Client: The target is bacterial cephalosporin hydroxylase: MIELKDLKVFLQDPEMTKKIDKVWDDLGEQFVQAQAILPPEKAMPRRELSFHTHVKLLGYLCWLVNNANAAGDIIEIGVWKGKSSAFMNVMCERKRRIISIDPMELQNQHLELGFYHERIFPEITLVRGYSERSIERVLALEPKTILLHIDGGHLKEHVLADFLLYAPTVVSGGFIVFDDYRDHQYSPEVGPAVDLLRAGGFFSGYDVIGSVPGFENSYLLQKH

The starting minibinder is: FIEKVKAKLKGKTKQERVEIAEDEYDKLRALSDDAINPNDLIQVLQLLVKALQMTPKEDAENQ

The two are predicted to dock like this:
């Protein structure tokens, strides 16, 4: 059985990296093809399909929980056009419930995201709303979360709210990943907010894996 | 600050407590980043979590 403390060894596996990259690239082509036929009136002004990639870490975590036959849902806060959610969906063979939360308030975002959702990842539950205003709707789905990906608002109050509200859904052995932990240029408040949660004792129920070498921009926790 | 918020919660239903805590969070969030006290923000969020976790028995007992 692969232990998470051996994360570095596992992430250096070239066959796993190759599989993860292929899933990401094939999915990317599906998004490019869908964008090419997207009606102009549904298109967001920004054409970028994704901005940041920490896909190898998320792919790795999906593979770990699948290999362990671990039950549980994925919650992703911050969706953009849905590529990261769709990637995790494919990594879990489209069999794991994924709840993806985004305000969808950017111009045409709900239309373009909806267009990709319908065609590429209809299995995923989309929750339209700010994460802190969506907590009751999400709790009504009775999630038992094995992977919580926090990639929403980048102000300290957003990071604190996303963790404090959604971390209670995470089951024993489940993971929490904060995005942009070391993005000092574009998301400078995320790192300090995570550090404040740790200093405040809010990680006492977790193994703090932290900023992983090779994935320094992600911050990883595993619940006891 | 937090004692004032706790006072607003006395005698309220679960849903009223959720709404009050969300309103207090929104008020803090509306301040400039320099003015937001992180401890106040965390405490309000903890009250919101506590309200979201109220059982039907606890909700009935607070009415």

Consultant: Every structure and binding outcome here is a computed prediction, not a measurement.

Client: The first trial is D26->Q. The binder's D26 forms a salt bridge with target R133.

Consultant: Predicted binding is essentially unchanged. Glutamine rests against R133 and hydrogen-bonds to target E132, which may offset the lost bridge. The starting design remains the current lead.

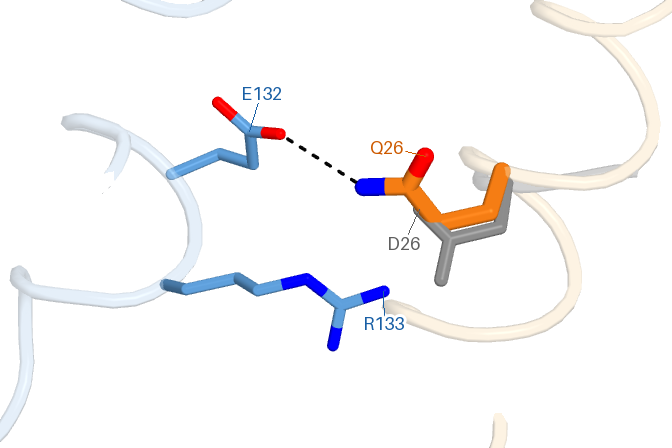
D26->Q beside target E132 and R133, with the old side chain gray, the new one orange and target residues blue. Dashes in these pictures mark polar contacts in a single prediction; the text counts only contacts that most of the models share.

Client: What about L45->V/L52->Q, in helix 3? L45 touches target L160, A161, L164 and L165, while L52 meets target I135, E136 and L139.

Consultant: The calculation strongly disfavors the pair. It cannot place the binder reliably, so new contacts are unknown. Smaller or polar side chains probably cover this greasy surface poorly, though neither swap can be blamed alone.

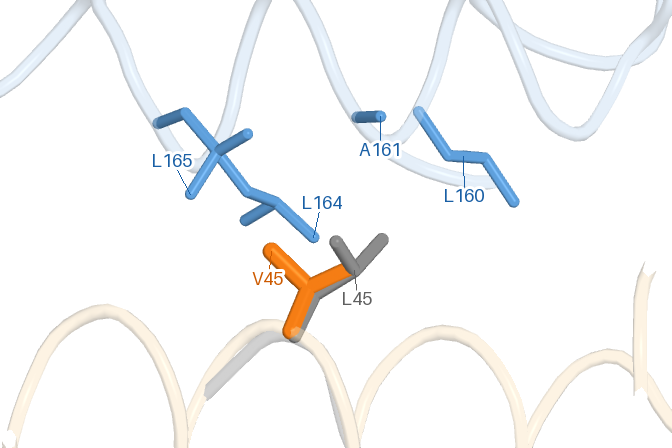
L45->V, overlaid on the earlier pose, with target L160, A161, L164 and L165.

Client: And E22->L, in helix 2? E22 makes a salt bridge to target R133 and lies near target E136.

Consultant: The modelled interaction gets much stronger, making this the current lead. Leucine lies against target E132 and R133, and binder E19 now bridges to R133, although binder R29 loses its hydrogen bond to target H158. Removing a negative charge beside E136 plausibly relieves repulsion.

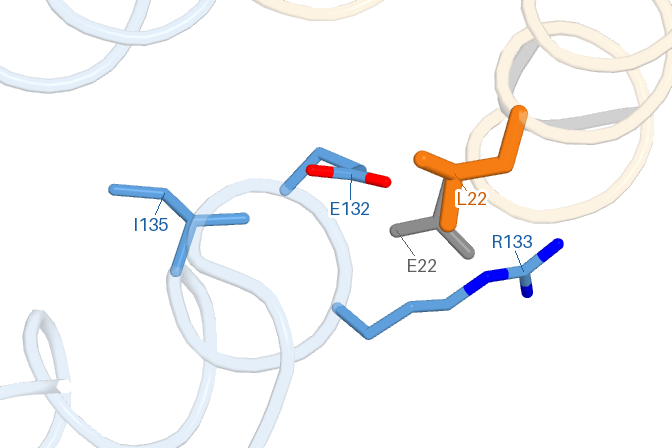
E22->L with target E132, R133 and I135.

Client: Next is I42->T, in helix 3. I42 nestles among target L160, L164, L196 and F202.

Consultant: That is predicted to impair binding severely. Threonine only grazes F202, and seems too small and polar for this hydrophobic patch.

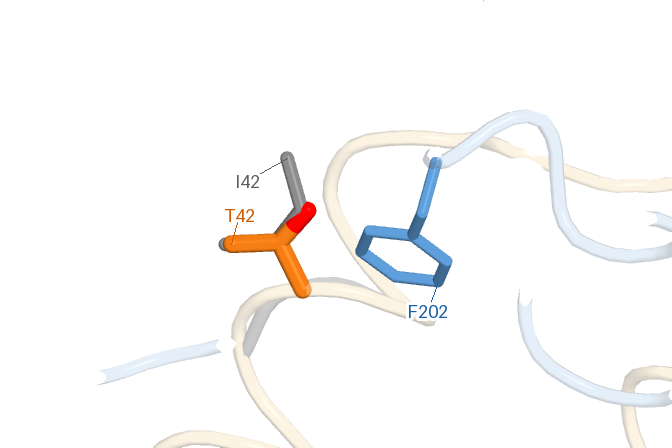
I42->T near target F202, with the old binder overlaid on the new pose.

Client: How does D33->G fare? This loop residue has a backbone hydrogen bond with target K156 and sits near target E189.

Consultant: The calculation has no real preference, so D33 stays. Glycine makes no lasting contact; perhaps losing the bond and easing the repulsion cancel out.

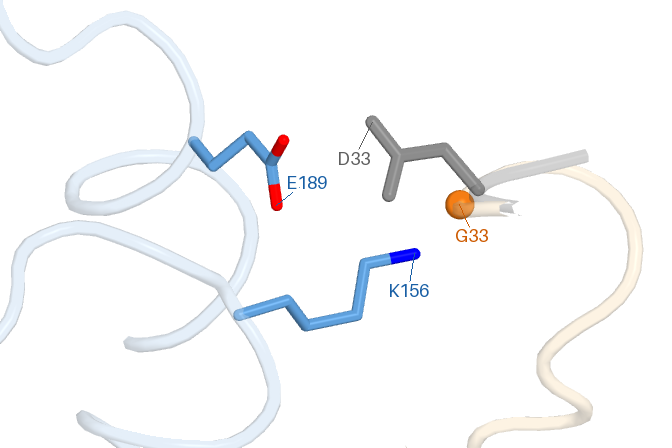
D33->G with target K156 and E189.

Client: What of Q15->E, in helix 2? Q15 hydrogen-bonds to target E136.

Consultant: The modelled interaction holds level, and the swap is not kept. Glutamate finds no stable partner, suggesting that the hydrogen bond contributes little.

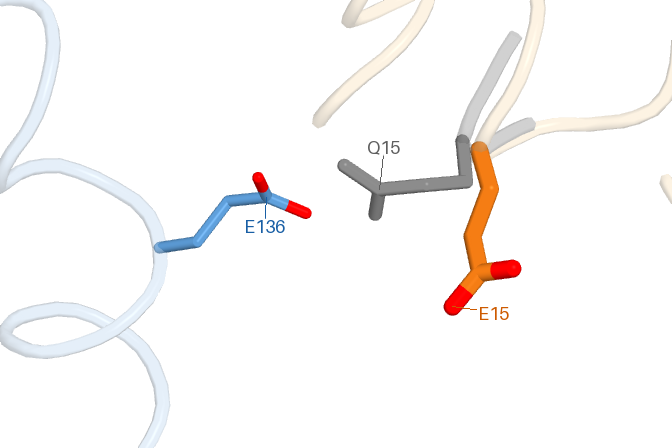
Q15->E with target E136.

Client: And I42->F, replacing the isoleucine that contacts target L160, L164, L196 and F202?

Consultant: The modelled interaction gets weaker. Phenylalanine still reaches L160, L196 and F202 but loses L164. Shape apparently matters here as well as hydrophobicity.

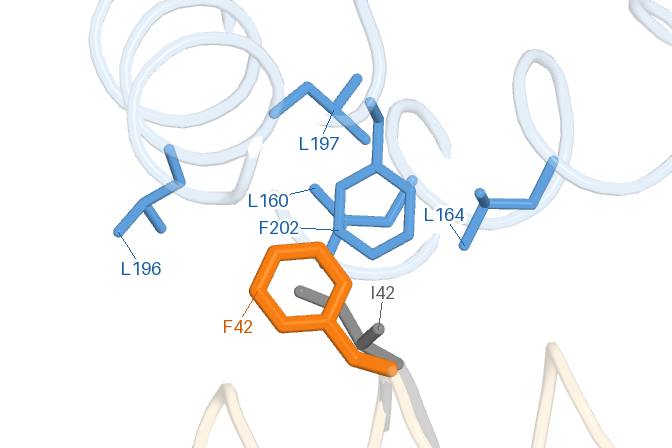
I42->F among target L160, L164, L196, L197 and F202.

Client: Then E19->F, in helix 2. E19 pairs with target R133, close to the like charge of target E136.

Consultant: This is heavily disfavored by the calculation, and no dependable binding arrangement emerges. The salt bridge may be worth more than the repulsion costs, or the ring may suit this charged area badly.

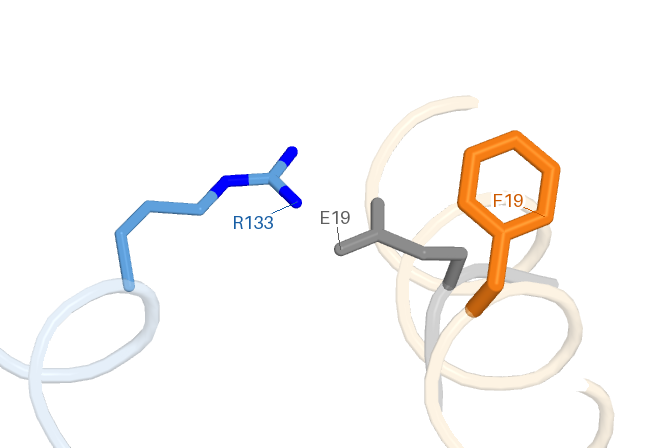
E19->F with target R133.

Client: What does Q15->N do? It shortens the side chain that hydrogen-bonds to target E136.

Consultant: Predicted binding hardly moves, so Q15 stays. Asparagine only brushes E136, again implying that the bond is dispensable.

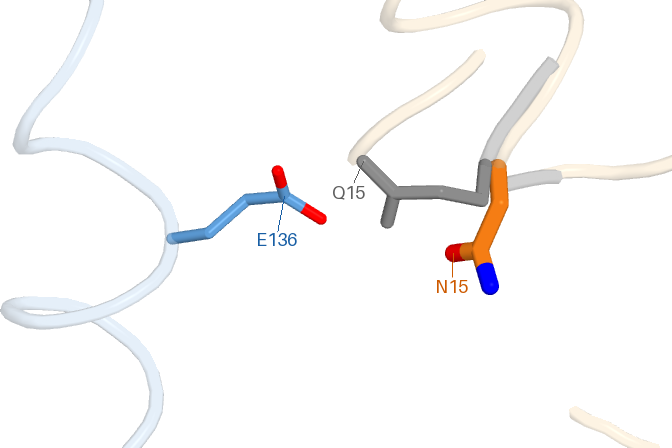
Q15->N with target E136.

Client: How about Y25->N, in helix 2? Y25 lies against target E132, E157 and A161, and hydrogen-bonds to the E157 backbone.

Consultant: Binding is predicted to be greatly impaired. Asparagine scarcely reaches E132. Binder L22 also loses E132, and binder D33 and I36 lose target K156. The large ring probably helps seat the surrounding interface.

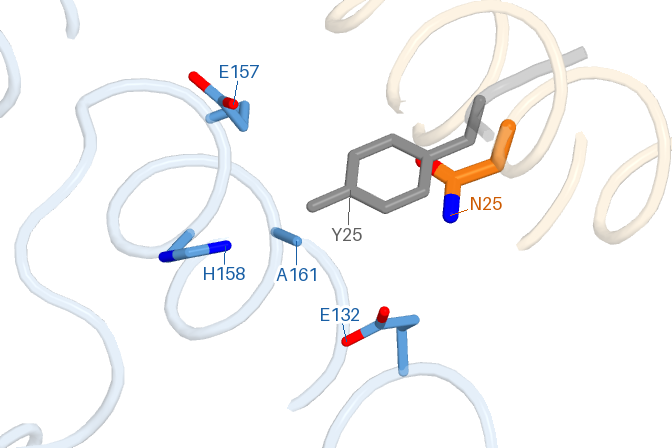
Y25->N with target E132, E157, H158 and A161.

Client: Next comes Q15->Y/L41->R. Q15 bonds to target E136, and L41, in helix 3, touches target E157 and L160.

Consultant: The modelled interaction becomes far weaker, with no trustworthy placement to read contacts from. A long, charged arginine beside L160 could be the trouble, but the tyrosine might contribute too.

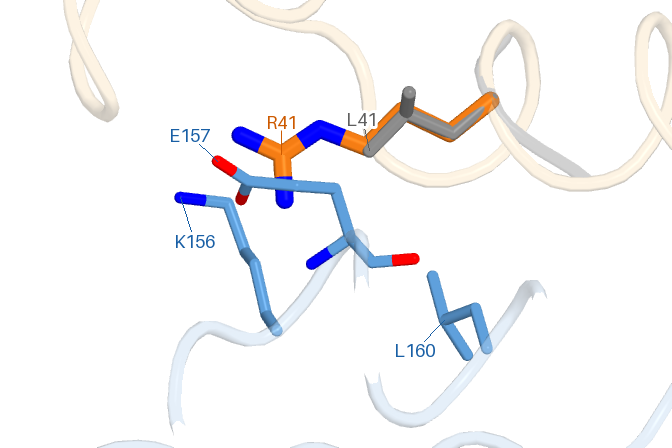
L41->R, overlaid on the earlier pose, with target K156, E157 and L160.

Client: And V18->I/L41->V? V18, in helix 2, just skims target E136, while L41 meets target E157 and L160.

Consultant: Together they are predicted to improve binding, and both join L22 in the current lead. I18 settles against E136, and V41 keeps leucine's partners. Isoleucine's extra carbon may fill a gap, but this trial cannot divide the credit.

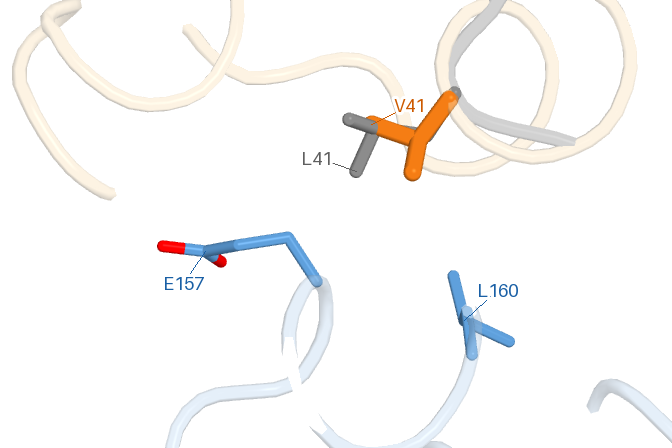
L41->V with target E157 and L160.

Client: What about I42->T/L48->S, both in helix 3? I42 contacts target L160, L164, L196 and F202, and L48 touches target L165.

Consultant: The calculation disfavors this by a wide margin. T42 retains only F202, S48 makes faint contact with target E157, and binder L22 comes away from target E132 and R133. Lost hydrophobic packing is the likely cause. I42->T is already costly alone, so serine's share is unclear.

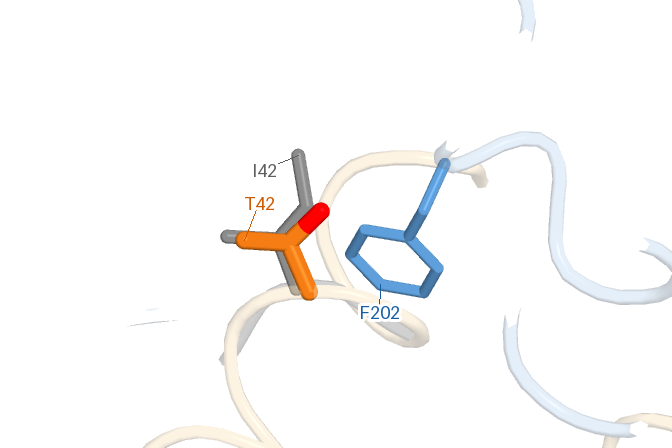
I42->T beside target F202, with the old binder superimposed on the new pose.

Client: Then V49->D, also in helix 3. V49 rests on target L165.

Consultant: The modelled interaction weakens sharply. Aspartate merely grazes target P168, and binder D33 and I36 lose contacts with target K156. A charge probably pays a steep price for shedding water beside leucine.

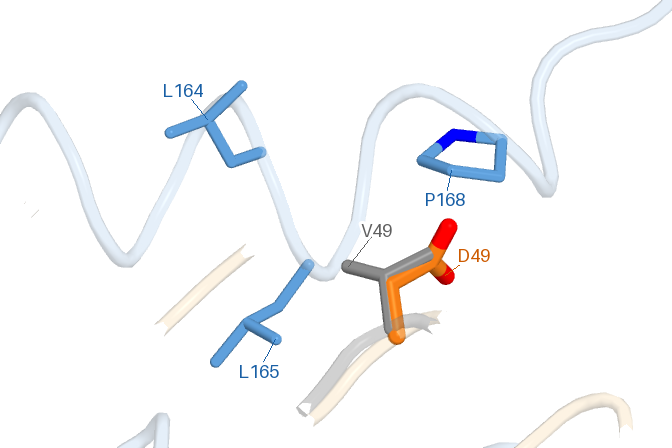
V49->D with target L164, L165 and P168.

Client: How does L22->Q/D33->G compare? L22 lies against target E132 and R133. D33 now has both a backbone hydrogen bond and a salt bridge with target K156, near target E157 and E189.

Consultant: It is about even in the calculation, so the current lead stands. Q22 leans on R133 and hydrogen-bonds to it and to the E132 backbone, while G33 hardly reaches K156. This suggests that shedding the negative charge at position 22 matters more than having leucine there.

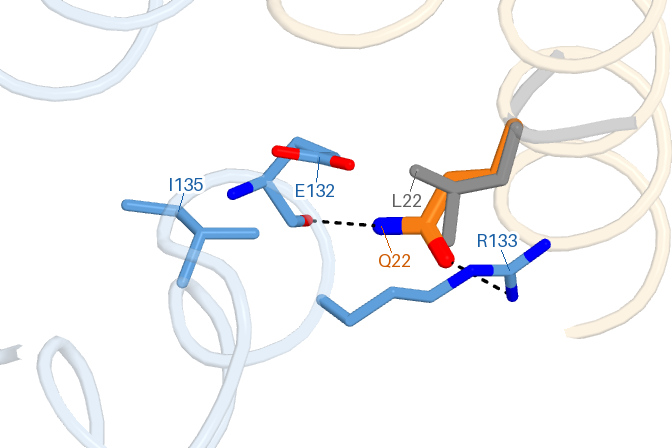
L22->Q with target E132, R133 and I135.

Client: And I18->L? I18 sits against target E136.

Consultant: This swap is predicted to impair binding. Leucine still touches E136, but binder E19 and D23 lose their salt bridges to target R133. Its different branching may shift how helix 2 sits.

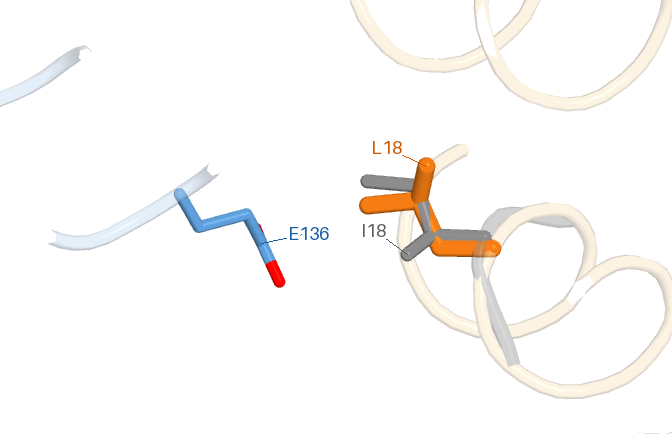
I18->L with target E136.

Client: Which design ranks highest overall?

Consultant: The one carrying V18->I/E22->L/L41->V. Its interface is confidently modelled, and its predicted binding is far better than the start's: FIEKVKAKLKGKTKQERIEIALDEYDKLRALSDDAINPNDVIQVLQLLVKALQMTPKEDAENQ

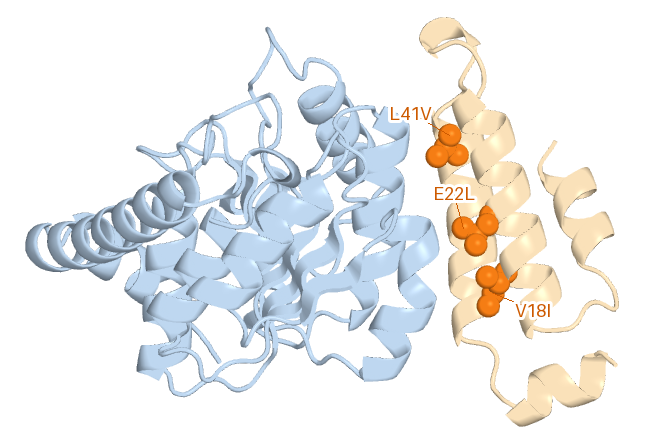
The final complex, with the target pale blue, the binder pale orange and side chains that differ from the start as orange spheres.

Client: So what does this target want from a binder?

Consultant: The predictions favor a hydrophobic face on helix 3, covering target L160, L164, L165, L196 and F202. Binder position 42 prefers isoleucine to threonine or phenylalanine, and 49 prefers valine to aspartate. Paired swaps suggest keeping leucines at 45, 48 and 52, and an aliphatic residue such as valine at 41.

On helix 2, they favor tyrosine at 25, isoleucine over leucine at 18, glutamate at 19 to pair with target R133, and an uncharged residue at 22. Binder positions 15 and 33 look more forgiving. The things to avoid are polar or charged side chains on the hydrophobic face, shrinking Y25, an aromatic ring at 19, and an acid at 22 beside target E136.